# Designing a nanobody against an archaeal serine-tRNA ligase

The target is serine-tRNA ligase from Candidatus Bathyarchaeota archaeon.

Target sequence: MASKRRSRLMRIMEIDRELQRLENDSKYRDLRKNLKTLESSAVGSRQVRIGTPENLDRKVELRRNSPEMEDLIKRYREQLQEYQEKIDKLYHEKKALEKELFPT

Starting nanobody, numbered sequentially rather than by an antibody scheme: QVQLVESGGGVVQPGRSLRLSCAASGSISSLNSVGWYRQAPGKQRELVASILTRSGGTNYADSVKGRFTISRDNSKNTMYLQMNSLKPEDTAVYYCYALYVGSGSSGSDWVGLYWGQGTQVTVSS

Nothing here has been tested in the laboratory: all structures and effects on binding are computed predictions.

## Side chains of CDR2 and CDR3

Problem: What does L52N, in CDR2 of the starting nanobody, do?

Solution: Predicted binding is far weaker, so the starting design remains the parent, the best so far. Leucine rests against target K27 and L31, whereas the mutant cannot be placed reliably. A polar amide probably suits this nonpolar contact poorly.

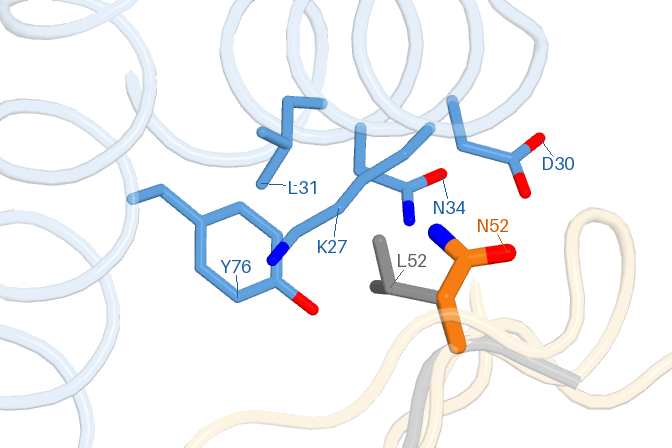
L52N on the parent's pose near target K27 and L31, with the old side chain gray, the new one orange and target residues blue. These views use one predicted model apiece and draw its polar contacts as dashes; the text counts only contacts that most of the models share.

Problem: How does W110Y in CDR3 fare?

Solution: It is predicted to be neutral and is not kept. Tryptophan lies against target R49, I50, G51 and L56; tyrosine trades target I50 for T52 and P53. Either aromatic ring seems able to cover this stretch.

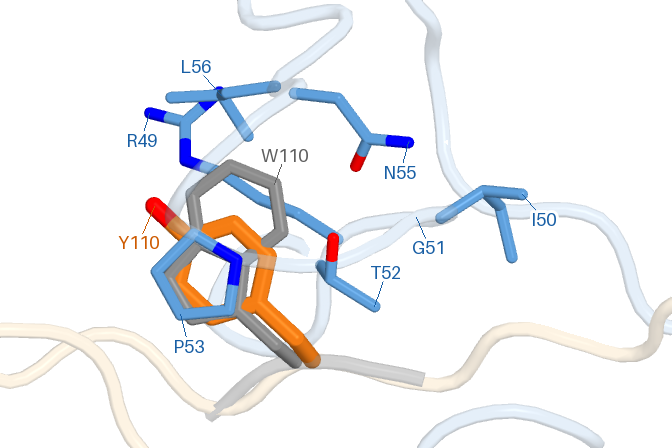
W110Y beside target R49, G51, P53 and L56.

Problem: What follows from L113N, also in CDR3?

Solution: Computed binding goes down, and the parent stands. Leucine meets target L62, M69 and L72, and the mutant has no dependable pose. These hydrophobic neighbours probably cannot compensate asparagine for losing its surrounding water.

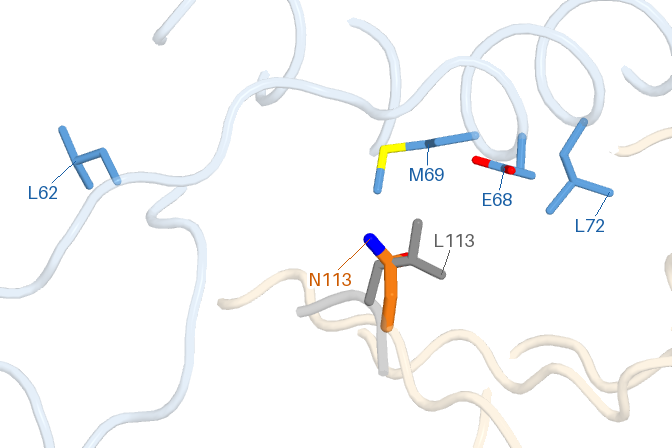
L113N among target L62, M69 and L72.

Problem: Does R54K in CDR2 matter?

Solution: Predicted affinity is about the same, so arginine stays. It sits near the similarly positive target K33, while lysine only grazes target D30. Any relief of repulsion may be offset by lost packing at nanobody S55 and V101.

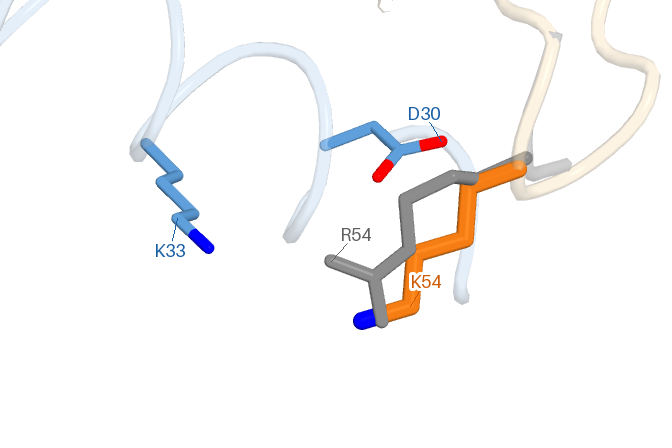
R54K near target D30 and K33.

## Asparagines and glycines in the CDRs

Problem: What happens with N32E+G57I, in CDR1 and CDR2?

Solution: The pair is predicted to be deleterious and is dropped. In the parent, N32 hydrogen-bonds to target N34, and G57 just brushes target K27. The mutant's placement is uncertain, and either the added charge or the added bulk could be responsible.

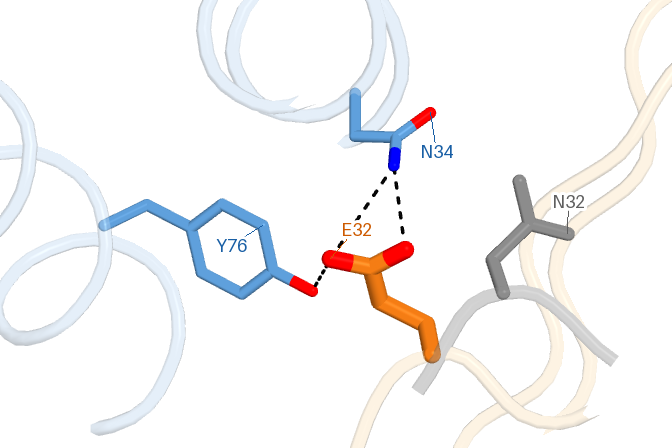
N32E near target N34 and Y76.

Problem: What is the effect of G112D in CDR3?

Solution: Predicted affinity decreases, so glycine stays. It makes only marginal contact with target G51, and no trustworthy pose emerges with aspartate. The contacts explain little, though the loop may need glycine's small size or flexibility.

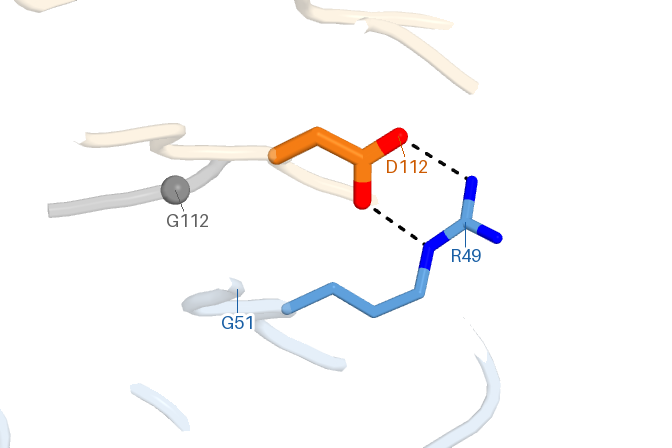
G112D beside target R49 and G51.

Problem: How does N59D in CDR2 compare with the parent?

Solution: It is predicted to strengthen binding, and this mutant becomes the parent. Asparagine simply leans on target Q79. Aspartate keeps that contact, adds a hydrogen bond to it and forms a salt bridge with target R75. The gain likely comes from supplying a complementary charge in nearly the same shape.

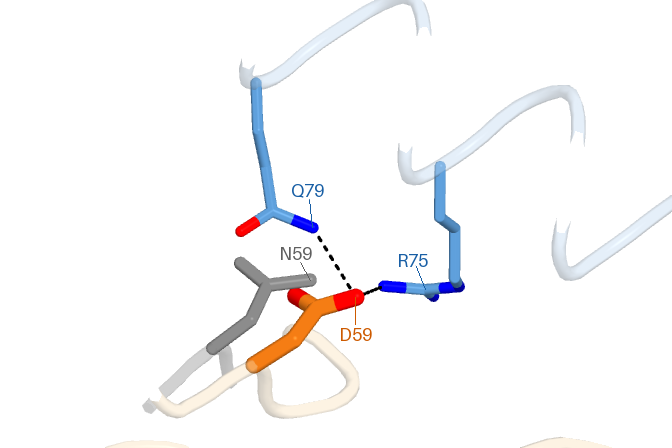
N59D with target R75 and Q79.

## Around position 54 and along CDR3

Problem: What does R54K+Y97N do?

Solution: Computed binding is essentially unchanged, and neither substitution is kept. Lysine loses arginine's packing against target D30 and remains near target K33. In CDR3, N97 gives up tyrosine's contact with target L72, but nanobody L99 now reaches that leucine, perhaps compensating.

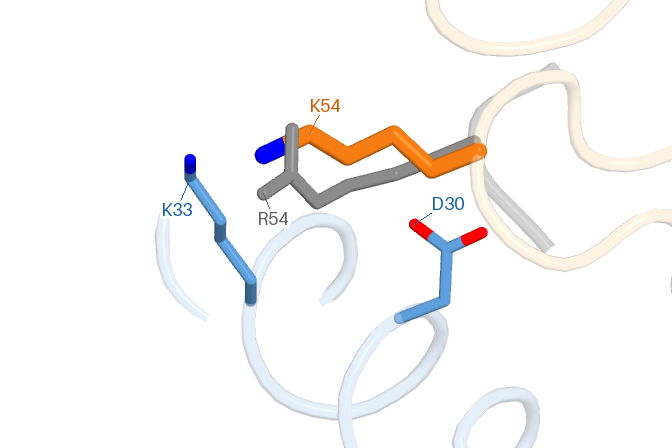
R54K beside target D30 and K33.

Problem: Does S106G in CDR3 make a difference?

Solution: It is predicted to be neutral, leaving the parent in place. Neither residue touches the target consistently. A hydrogen bond from nanobody Y114 to the backbone of target T52 disappears at no evident cost.

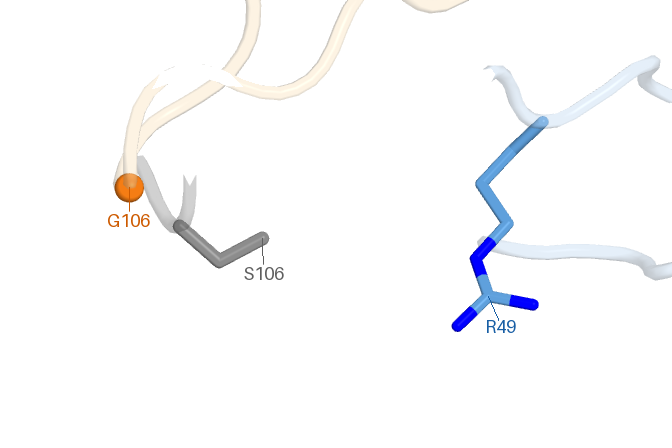
S106G near target R49.

Problem: What comes of R54Y+S105R?

Solution: Predicted affinity holds about level, and the pair is set aside. Tyrosine preserves contact with target D30 without placing a positive charge near target K33. R105 forms a salt bridge with target D57, where serine had no lasting partner. These attractive-looking contacts do not explain the lack of gain.

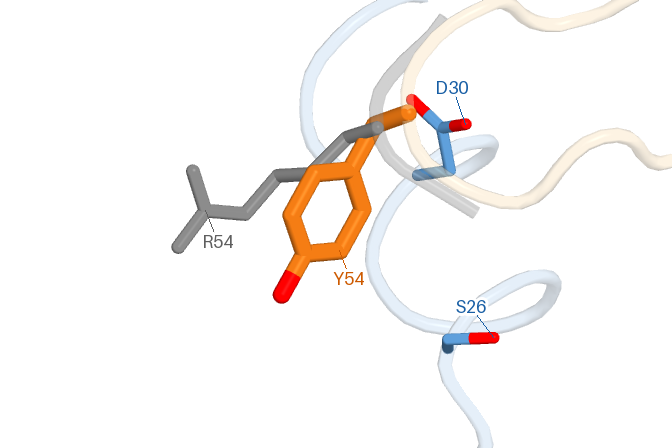
R54Y near target S26 and D30.

Problem: How does R54G+D59W, both in CDR2, turn out?

Solution: Predicted binding is weaker, so the parent is retained. Glycine loses the packing against target D30. Tryptophan lies against target R75 but forfeits aspartate's salt bridge to it and hydrogen bond to target Q79. Those polar losses are a plausible cause, although the two substitutions are not separated.

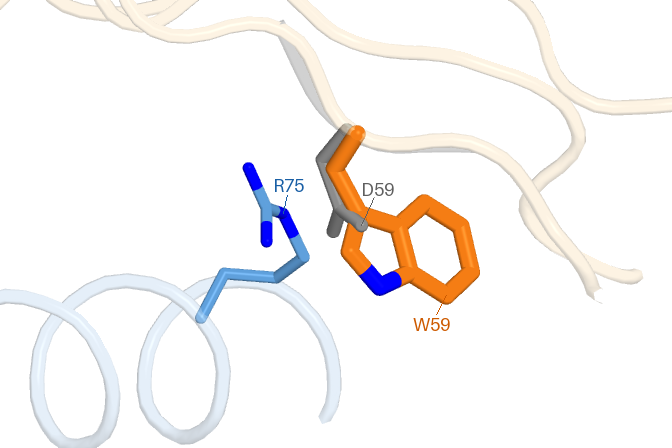
D59W beside target R75, with the parent laid onto the mutant's pose.

Problem: What results from W110N+V111P in CDR3?

Solution: Computed binding goes up, and both substitutions are carried forward. In the current parent, W110 covers target R49, G51, T52 and P53, while V111 touches target L38 and M69. The mutant sits differently: N110 has no stable contact, and P111 rests on target L38 and S41. Proline restricts the backbone and may favor a useful loop shape, but the credit belongs to the pair.

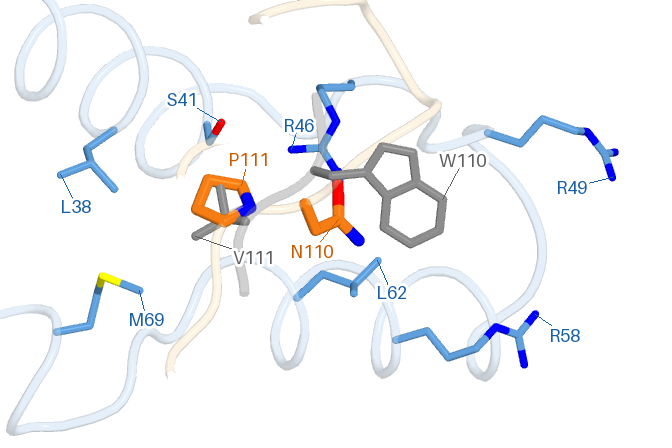
W110N+V111P with target L38, S41, R49 and M69.

## CDR1 and the contacts with the target's helices

Problem: What does V34M in CDR1 do?

Solution: It is predicted to be neutral and is not adopted. Neither valine nor methionine engages the target steadily, which probably explains the indifference.

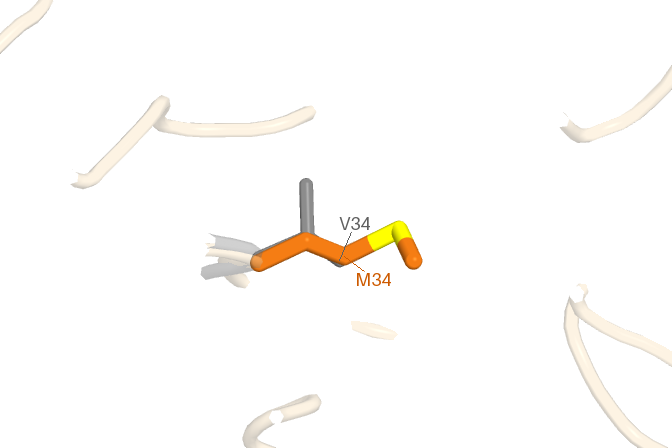
V34M with the parent laid onto the mutant's pose and no target residue near enough to draw.

Problem: What happens when D59N restores the original CDR2 residue?

Solution: Predicted affinity decreases, so aspartate stays. Asparagine still touches target Q79 but loses the hydrogen bond to it and the salt bridge with target R75. The backbone of nanobody Y60 also lets go of that arginine. This reversal supports the value of a negative charge here.

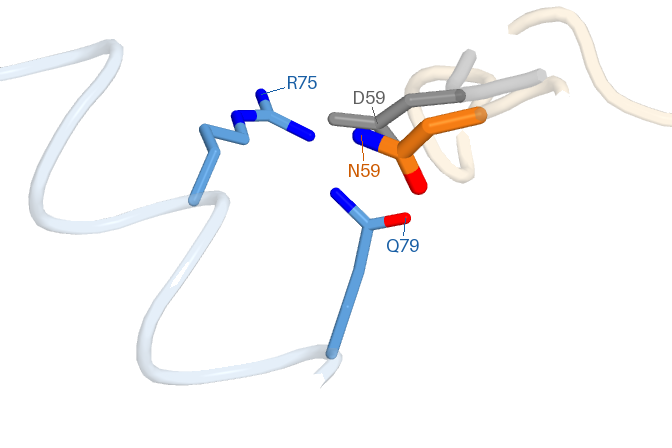
D59N with target R75 and Q79.

Problem: How does R54K+P111V fare?

Solution: It is predicted to weaken binding and is discarded. In this parent, R54 forms a salt bridge with target D30 and a hydrogen bond to target N34; lysine makes neither and stays near target K33. The pose moves, and valine only skims target L38 and S41, where proline was seated. Either substitution could matter, since R54K looked neutral only before arginine had these bonds.

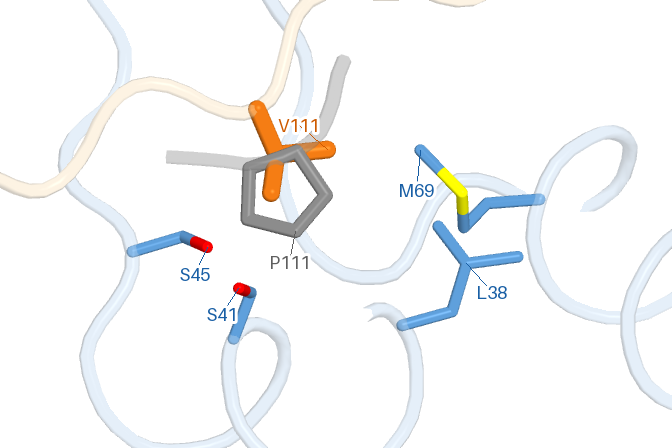
P111V near target L38, S41 and M69, with the parent laid onto the mutant's pose.

Problem: What is the effect of N32L in CDR1?

Solution: It is predicted to be beneficial and is kept. Asparagine hydrogen-bonds to target N34. Leucine bonds to the same residue through its backbone and packs against both it and target L38, which nanobody V101 no longer touches. The nonpolar side chain seems to add packing while the backbone maintains the polar link.

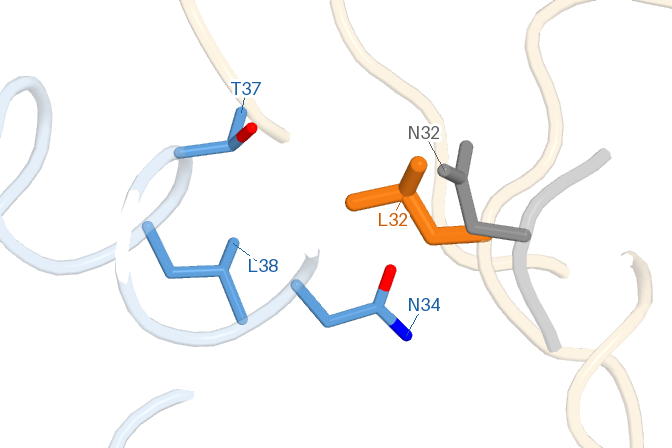
N32L beside target N34, T37 and L38.

## The interface as a whole

The best design carries N32L+N59D+W110N+V111P. Its predicted binding is far stronger than that of the starting nanobody, and its interface is modelled with confidence.

Final nanobody: QVQLVESGGGVVQPGRSLRLSCAASGSISSLLSVGWYRQAPGKQRELVASILTRSGGTDYADSVKGRFTISRDNSKNTMYLQMNSLKPEDTAVYYCYALYVGSGSSGSDNPGLYWGQGTQVTVSS

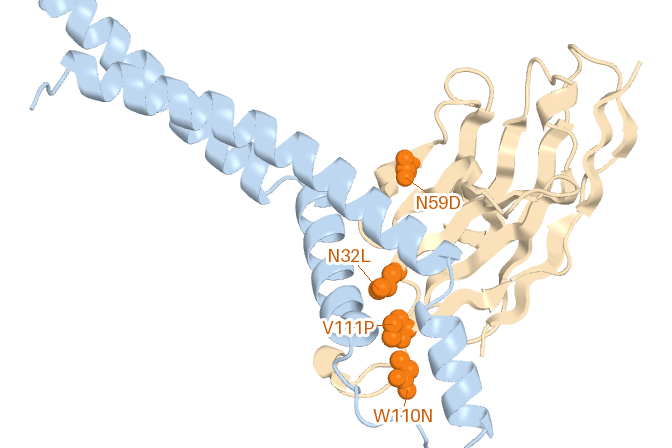
The final complex, with the target pale blue, the nanobody pale orange and side chains that differ from the start as orange spheres.

The predictions favor a binder that combines nonpolar packing on the target's helices with well-placed polar bonds. Leucine suits nanobody position 52 against target L31, position 113 against target M69, and position 32 against target N34 and L38. Position 59 favors aspartate, facing target R75 and Q79. In CDR3, N110 and P111 are favored as a pair, with proline against target L38 and S41. Nanobody R54 and S55 both bond to target D30 in the final model, though neither is shown to be essential.

The predictions argue against asparagine at nanobody positions 52 and 113, aspartate in place of G112, and removing the charge at 59. They also disfavor N32E+G57I, R54G+D59W and R54K+P111V as combinations, and suggest little to gain from substitutions such as V34M and S106G that stay out of contact with the target.